Designing an antibody Fv against the CIDE-N domain of human CIDEB

Target, the CIDE-N domain of human lipid transferase CIDEB: PQRPFRVCDHKRTIRKGLTAATRQELLAKALETLLLNGVLTLVLEEDGTAVDSEDFFQLLEDDTCLMVLQSGQSWSP

Starting binder, with its heavy (H:) and light (L:) chains each numbered sequentially: VH: QVQLVQSGAEVKKPGASVKVSCKAFGYDFTVFPMHWVRQAPGQGLEWVGWIIPLIDKTNYAQKFQGRVTMTRDTSISTAYMELSRLRSDDTAVYYCARLASTAGGFDIWGQGTMVTVSS VL: DIQMTQSPSSVSASVGDRVTIACRASESIDDNLNWYQQRPGKAPQLLIYAADNLESGVPSRFSGSGSGTDFTLTINSLQPEDFATYYCQQDYSRPITFGGGTKLEIK

This is the structural model for those sequences.
Amino acid sequence: PQRPFRVCDHKRTIRKGLTAATRQELLAKALETLLLNGVLTLVLEEDGTAVDSEDFFQLLEDDTCLMVLQSGQSWSP
Amino acid sequence: QVQLVQSGAEVKKPGASVKVSCKAFGYDFTVFPMHWVRQAPGQGLEWVGWIIPLIDKTNYAQKFQGRVTMTRDTSISTAYMELSRLRSDDTAVYYCARLASTAGGFDIWGQGTMVTVSS
Amino acid sequence: DIQMTQSPSSVSASVGDRVTIACRASESIDDNLNWYQQRPGKAPQLLIYAADNLESGVPSRFSGSGSGTDFTLTINSLQPEDFATYYCQQDYSRPITFGGGTKLEIK
Repeated sequence: PQRPFRVCDHKRTIRKGLTAATRQELLAKALETLLLNGVLTLVLEEDGTAVDSEDFFQLLEDDTCLMVLQSGQSWSP
Repeated sequence: QVQLVQSGAEVKKPGASVKVSCKAFGYDFTVFPMHWVRQAPGQGLEWVGWIIPLIDKTNYAQKFQGRVTMTRDTSISTAYMELSRLRSDDTAVYYCARLASTAGGFDIWGQGTMVTVSS
Repeated sequence: DIQMTQSPSSVSASVGDRVTIACRASESIDDNLNWYQQRPGKAPQLLIYAADNLESGVPSRFSGSGSGTDFTLTINSLQPEDFATYYCQQDYSRPITFGGGTKLEIK
């Protein structure tokens, strides 16, 4: 089942609502929607906690705010 | 273990089409973008485009827009690149390549498919 | 489009030499720069990713450096198997682009 999330880039200048059933699907959609090209990692926007497993992703609430990071990028407050 | 195996060499006349296949082994085909890169004889590498198999979305370099179509069949872990209205300057080796799962770069390449376009 | 300019286009060197190859991007690409080795008749092989990270299985005589627009690949103590063509490649933005290549030949 598809669930809604909010996804931003590392500078929080682009924000998009996305639906996904899995972590992998969310990353694939973010890659396309945010016009990114590299390998992406996923963190919580609020505190930078890594979302690095499907198990953890499935525990997230609907409309959770997430940030995607390209190589060399890091979360900042 | 992880590998990409491409279809065999093709000889085509100008104006024809060619469809190259790339079968993936040893990893989850659906979630990794598959890129296509070509190399004319004696020349450098040129990006043609990519497909994201999971969501069936494509992006093509501008010079190939309207002539290239990238597709996939997830049931057999295979990506395809079709190039139409072939011309002699399309003669090249066409590679499929997987983006690495970590910090970038194409870590796995197919063996290449030579496409020769001659009258 | 981000243009990648490699120099030199070719270099002659002897076994044991140290060689550096330069790659310049037409605009900043942060560290999104990869290096490949291509031996004649073979597919490219990844050497360095994200500017300075050595791919698994690549000998330590290879190293990368740089960020932004200026990058280098260094090969310390050349071996016979290192005579090949080298390409840089950016994956910062679409379209993905490669440098023109540097052919490393035996002197």

All structures and changes in binding described here are predictions rather than measurements.

1. Q: What does H:p.Pro33Ile do in CDR-H1? A: The predicted effect is negative. H:Pro33 only grazes target Leu31, and with isoleucine the complex cannot be modelled reliably. Proline's ring may matter more for shaping the loop than for contact. The starting design remains the current lead.

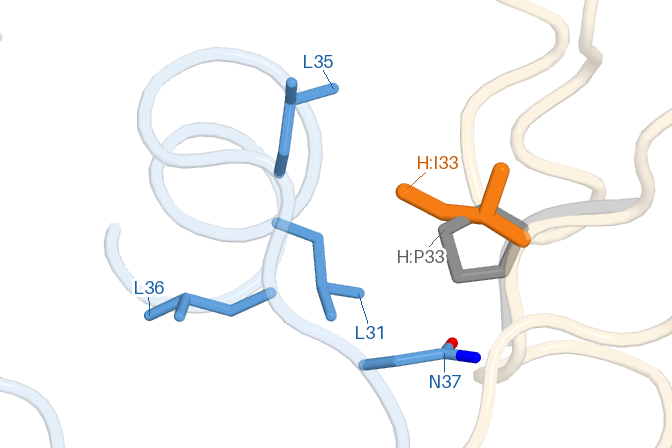
H:p.Pro33Ile, with the old side chain gray, the new one orange and target Leu31, Leu35, Leu36 and Asn37 blue. The close-ups each come from a single predicted structure, whose polar contacts are dashed; some don't hold up in repeat predictions, and the text doesn't count them.

2. Q: How does H:p.Asn59Arg/L:p.Arg94Tyr fare? A: The pair is computed to be unfavorable and is dropped. H:Asn59 in CDR-H2 has no stable target contact, but L:Arg94 in CDR-L3 lies against target Leu35 and Asn37 and hydrogen-bonds to Asn37 and the Leu36 backbone. The variant has no dependable pose, perhaps because tyrosine cannot replace arginine's flexible reach and hydrogen-bond donors.

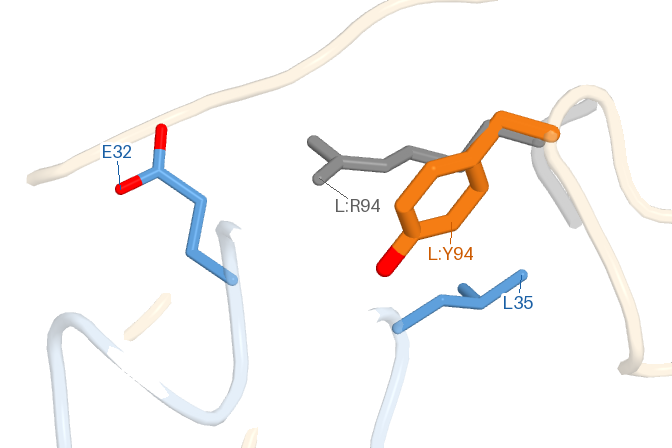
L:p.Arg94Tyr with target Glu32 and Leu35.

3. Q: What about H:p.Asn59Lys/L:p.Arg94Tyr? A: It is predicted to diminish binding, so the current lead stands. With lysine replacing the non-contacting H:Asn59, the binder's placement is again uncertain. The shared loss of L:Arg94 is the likely cause, though both variants also add positive charge at heavy position 59.

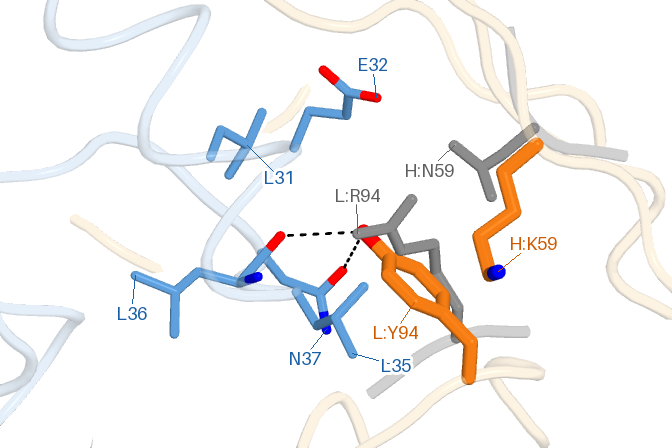
H:p.Asn59Lys/L:p.Arg94Tyr with target Leu31, Glu32, Leu35, Leu36 and Asn37.

4. Q: What follows from H:p.Thr102Phe in CDR-H3? A: This change is expected to reduce affinity and is not kept. The threonine brushes target Val39, whereas phenylalanine yields no trustworthy pose. A large ring may not fit where a small polar side chain sits.

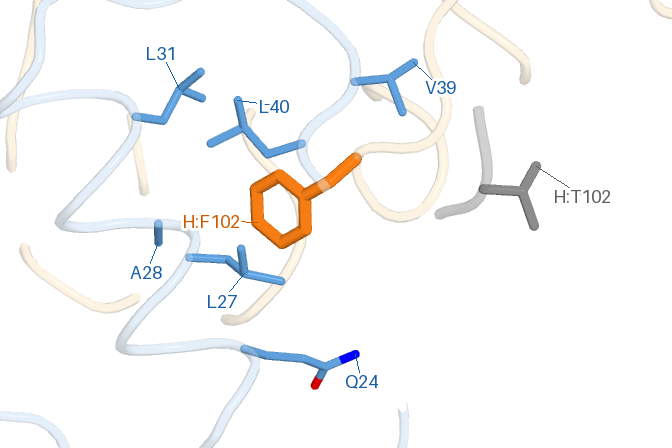
H:p.Thr102Phe with target Gln24, Leu27, Ala28, Leu31, Val39 and Leu40.

5. Q: How does H:p.Gly104Phe/L:p.Arg94His compare? A: Its predicted effect is negative, and it is set aside. H:Gly104 in CDR-H3 skims target Val39, while L:Arg94 bonds to the target's Leu36–Asn37 stretch. The new contacts are uncertain, and either phenylalanine's bulk or histidine's shorter reach could be responsible.

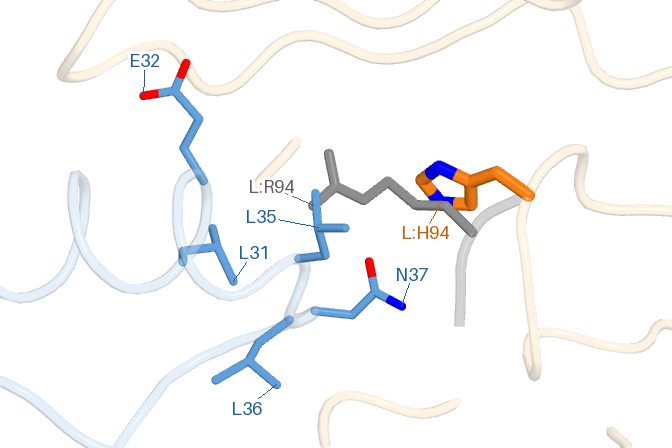
L:p.Arg94His with target Leu31, Glu32, Leu35, Leu36 and Asn37.

6. Q: What does H:p.Leu99Val do in CDR-H3? A: It is predicted to boost binding and becomes the current lead. Leucine rests against target Gly38 and Val39, and valine against Gly38 alone. The lost contact does not explain the gain, although a shorter hydrophobic side chain might let this target loop settle more easily.

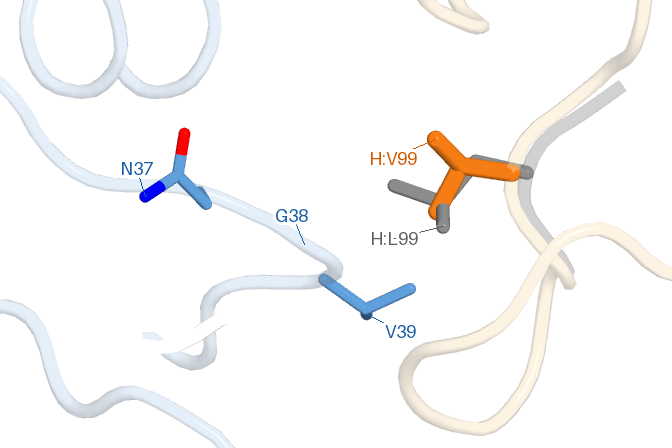
H:p.Leu99Val with target Asn37, Gly38 and Val39.

7. Q: And H:p.Val31Gln in CDR-H1? A: The change is computed to be unfavorable, so valine stays. H:Val31 sits against Gln24 in the target's helix, and glutamine leaves the pose unresolved. A longer, flexible polar side chain may pack less well here.

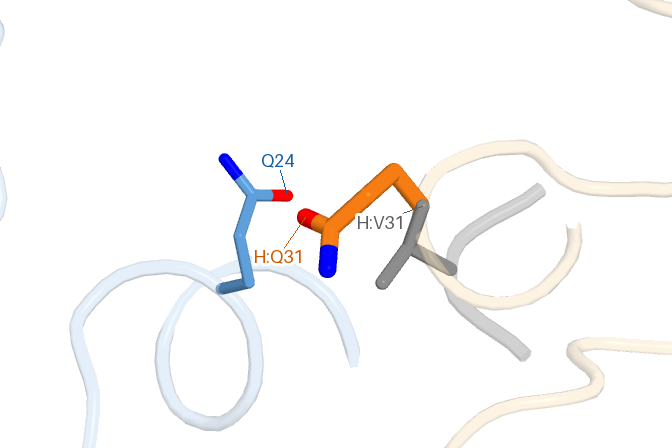
H:p.Val31Gln with target Gln24.

8. Q: What happens with H:p.Trp50Val in CDR-H2? A: The predicted effect is positive, and the change is carried forward. Tryptophan leans on target Leu31, while valine makes no lasting contact. Elsewhere, H:Phe32 now meets target Val39, H:Ile52 meets target Ala28, and L:Asp30 forms a salt bridge with target Lys11. Removing the bulky ring may let other hydrophobic residues approach.

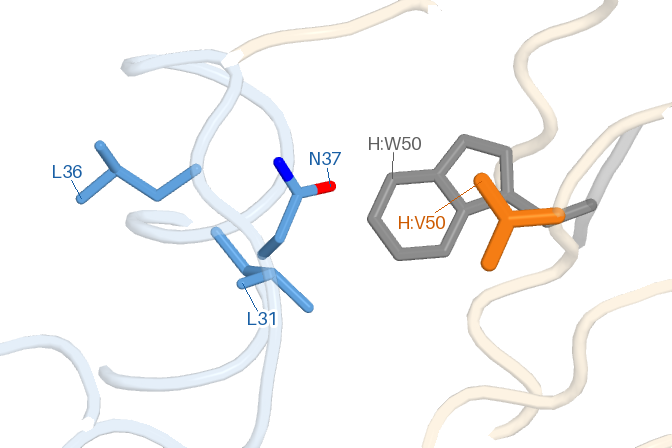
H:p.Trp50Val with target Leu31, Leu36 and Asn37.

9. Q: How does H:p.Ala103Ser/L:p.Asn32Tyr fare? A: The pair is expected to enhance affinity and joins the current lead. In CDR-H3, alanine grazes target Ser71, and serine grazes Gly38 as well. In CDR-L1, asparagine scarcely reaches target Gln70, whereas the longer tyrosine hydrogen-bonds to target Gln73. The L:Asp30 salt bridge is lost. Neither change can be credited alone.

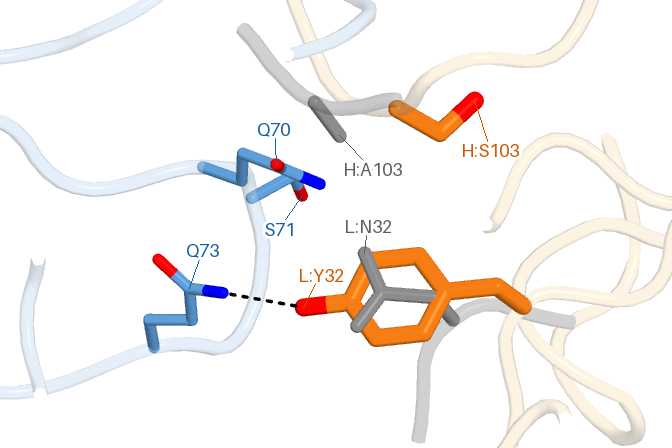
H:p.Ala103Ser/L:p.Asn32Tyr with target Gln70, Ser71 and Gln73.

10. Q: What comes of H:p.Ile55Trp/H:p.Ser101Ile? A: It is predicted to diminish binding sharply and is discarded. H:Ile55 in CDR-H2 fits against target Ala28 and Lys29, and H:Ser101 in CDR-H3 brushes target Val39. No reliable pose emerges with the larger residues. Tryptophan may crowd the helix, or isoleucine may disturb CDR-H3.

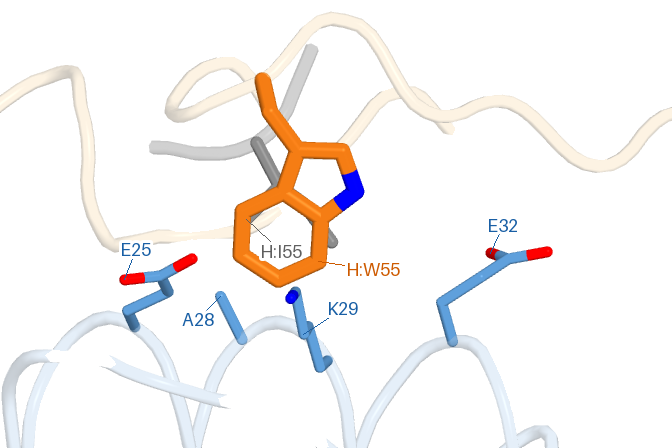
H:p.Ile55Trp with target Glu25, Ala28, Lys29 and Glu32.

11. Q: What about H:p.Phe32Leu/H:p.Ala100Ser? A: The predicted effect is about neutral, and neither change is kept. Leucine loses the CDR-H1 ring's contact with target Val39, which serine in CDR-H3, like alanine, only skims. A backbone hydrogen bond to target Ser71 passes from H:Thr102 to H:Ser103, while L:Tyr32 and L:Ile96 gain packing against target Gln73 and Asn37, respectively. Gains and losses may cancel.

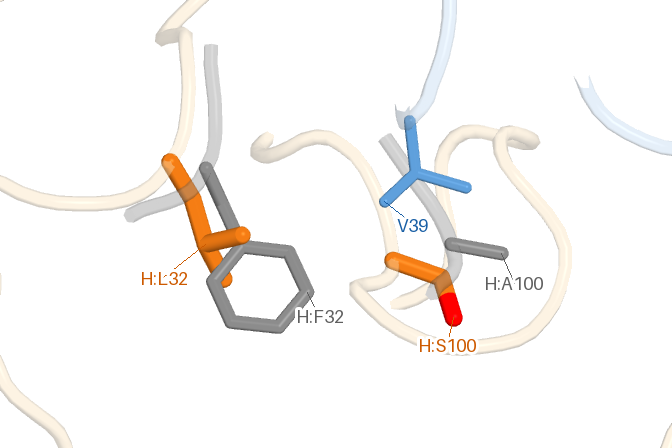
H:p.Phe32Leu/H:p.Ala100Ser with target Val39.

12. Q: How does H:p.Thr58Ala/H:p.Ser101Glu compare? A: This variant is computed to be favorable and becomes the current lead. Alanine in CDR-H2 gives up threonine's faint contact with target Glu32, and glutamate, like serine, merely brushes target Val39. L:Arg94 also loses a salt bridge with target Glu32. These contacts do not account for the improvement.

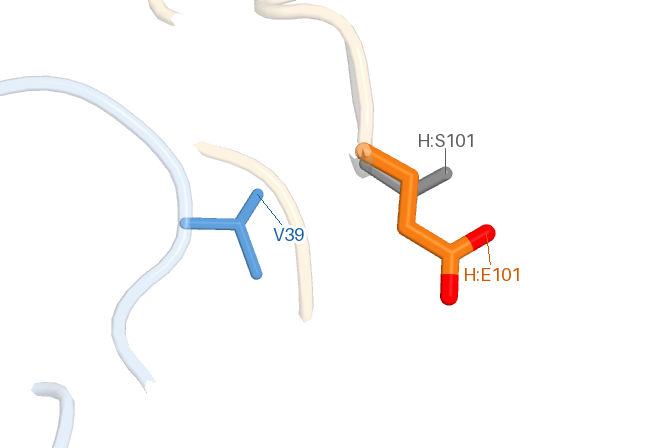
H:p.Ser101Glu with target Val39.

13. Q: What does H:p.Ala100Ile do in CDR-H3? A: It is expected to reduce affinity greatly, so alanine stays. Both residues only graze target Val39, but H:Leu54 loses its contact with target Glu25. Meanwhile L:Asp30 regains its salt bridge to target Lys11, and L:Tyr32 settles against target Gln70 and Gln73. The added bulk may tilt the binder away from the helix.

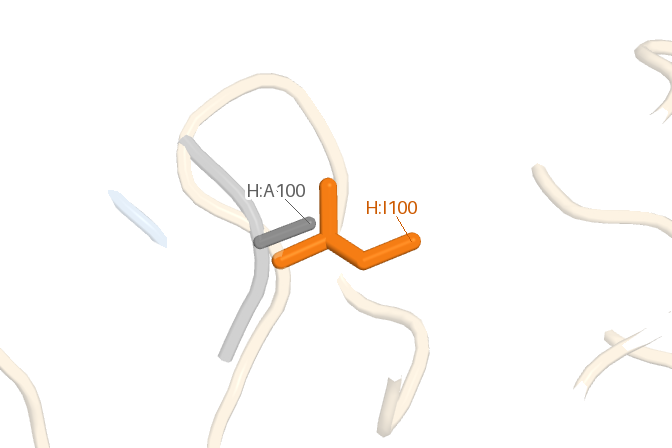
H:p.Ala100Ile, with no target residue near enough to draw.

14. Q: And H:p.Leu54Phe in CDR-H2? A: Predicted binding is essentially unchanged, and leucine is retained. Either side chain covers target Gln24, Glu25 and Ala28, suggesting room for both hydrophobic shapes. H:Thr30 gains hydrogen bonds to target Gln24 and L:Arg94 recovers its salt bridge with target Glu32, without net benefit.

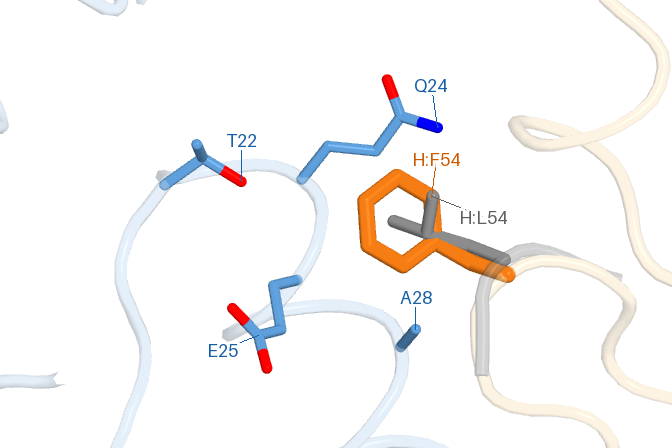
H:p.Leu54Phe with target Thr22, Gln24, Glu25 and Ala28.

15. Q: What follows from H:p.Ala58Thr/H:p.Thr102Gly? A: The predicted effect is strongly negative, and the current lead stands. Neither residue at heavy position 58 holds a target contact, and glycine keeps threonine's backbone hydrogen bond to target Ser71. As in variant 13, H:Leu54 leaves target Glu25 while the light chain gains contacts with target Lys11, Gln70 and Gln73. Glycine may loosen CDR-H3, though undoing H:Ala58 could also contribute.

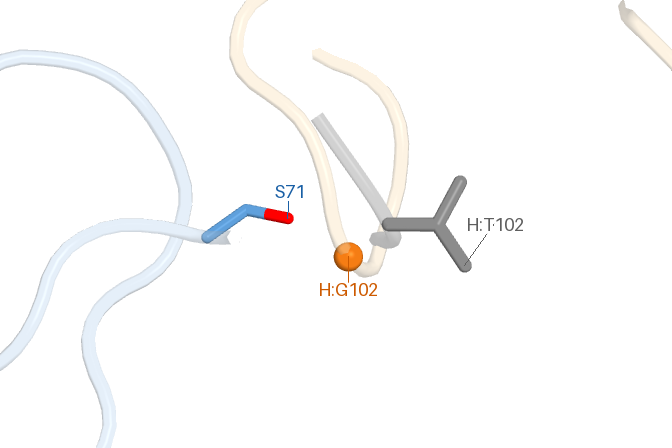
H:p.Thr102Gly with target Ser71.

16. Q: What happens with the reversion L:p.Tyr32Asn? A: It is computed to be roughly neutral, so tyrosine stays. The hydrogen bond to target Gln73 gives way to glancing contacts with Gln70 and Ser71, while L:Tyr92 hydrogen-bonds to target Lys11 and L:Ile96 meets target Asn37. Tyrosine thus seems dispensable here, perhaps because these contacts compensate.

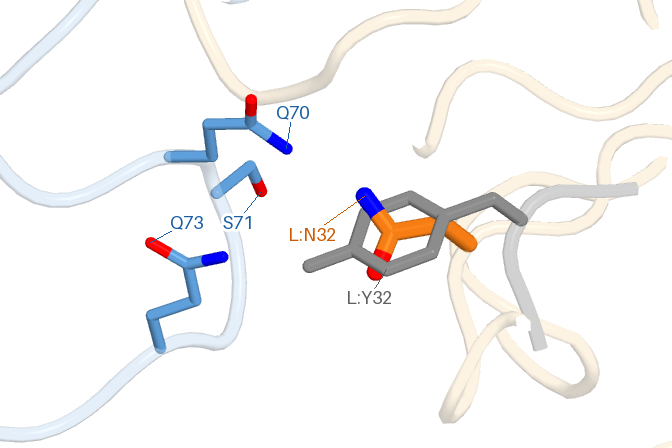
L:p.Tyr32Asn with target Gln70, Ser71 and Gln73.

The best design is variant 12, which is predicted to bind far better than the start and carries H:p.Trp50Val/H:p.Thr58Ala/H:p.Leu99Val/H:p.Ser101Glu/H:p.Ala103Ser/L:p.Asn32Tyr.

Its sequence is: VH: QVQLVQSGAEVKKPGASVKVSCKAFGYDFTVFPMHWVRQAPGQGLEWVGVIIPLIDKANYAQKFQGRVTMTRDTSISTAYMELSRLRSDDTAVYYCARVAETSGGFDIWGQGTMVTVSS VL: DIQMTQSPSSVSASVGDRVTIACRASESIDDYLNWYQQRPGKAPQLLIYAADNLESGVPSRFSGSGSGTDFTLTINSLQPEDFATYYCQQDYSRPITFGGGTKLEIK

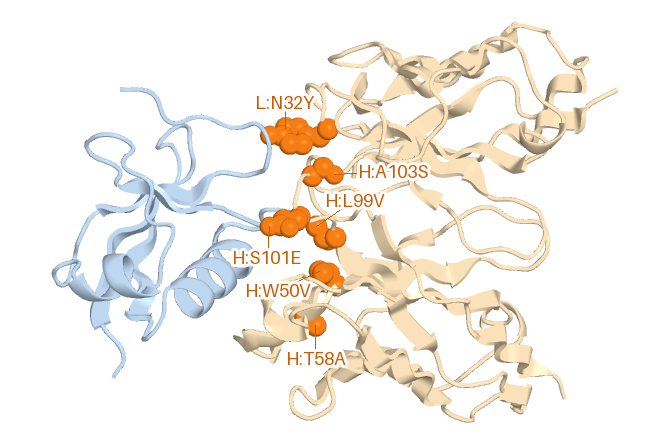
The final complex, with the target pale blue, the binder pale orange and side chains that differ from the start as orange spheres.

In this confidently modelled interface, the predictions favor hydrophobic side chains along the target helix from Gln24 to Glu32. H:Pro33, H:Ile52, H:Leu54 and H:Ile55 supply them, and H:Lys57 rests against target Glu32. H:Val99 and H:Phe32 cover target Gly38 and Val39. The target's loops also take hydrogen bonds: L:Arg94 to Leu36 and Asn37, the L:Asp91 backbone to Asn37, the H:Thr102 backbone to Ser71, and the replaceable L:Tyr32 to Gln73.

The predictions also favor compact valines at heavy positions 50 and 99, and keeping H:Val31, H:Pro33 and probably L:Arg94, which is only ever changed in pairs. They tolerate a ring at heavy position 54 but argue against added bulk at heavy positions 100 and 102 and, less certainly, against tryptophan at 55 or glycine at 102. Extra light-chain contacts do not appear to make up for a looser fit on the helix.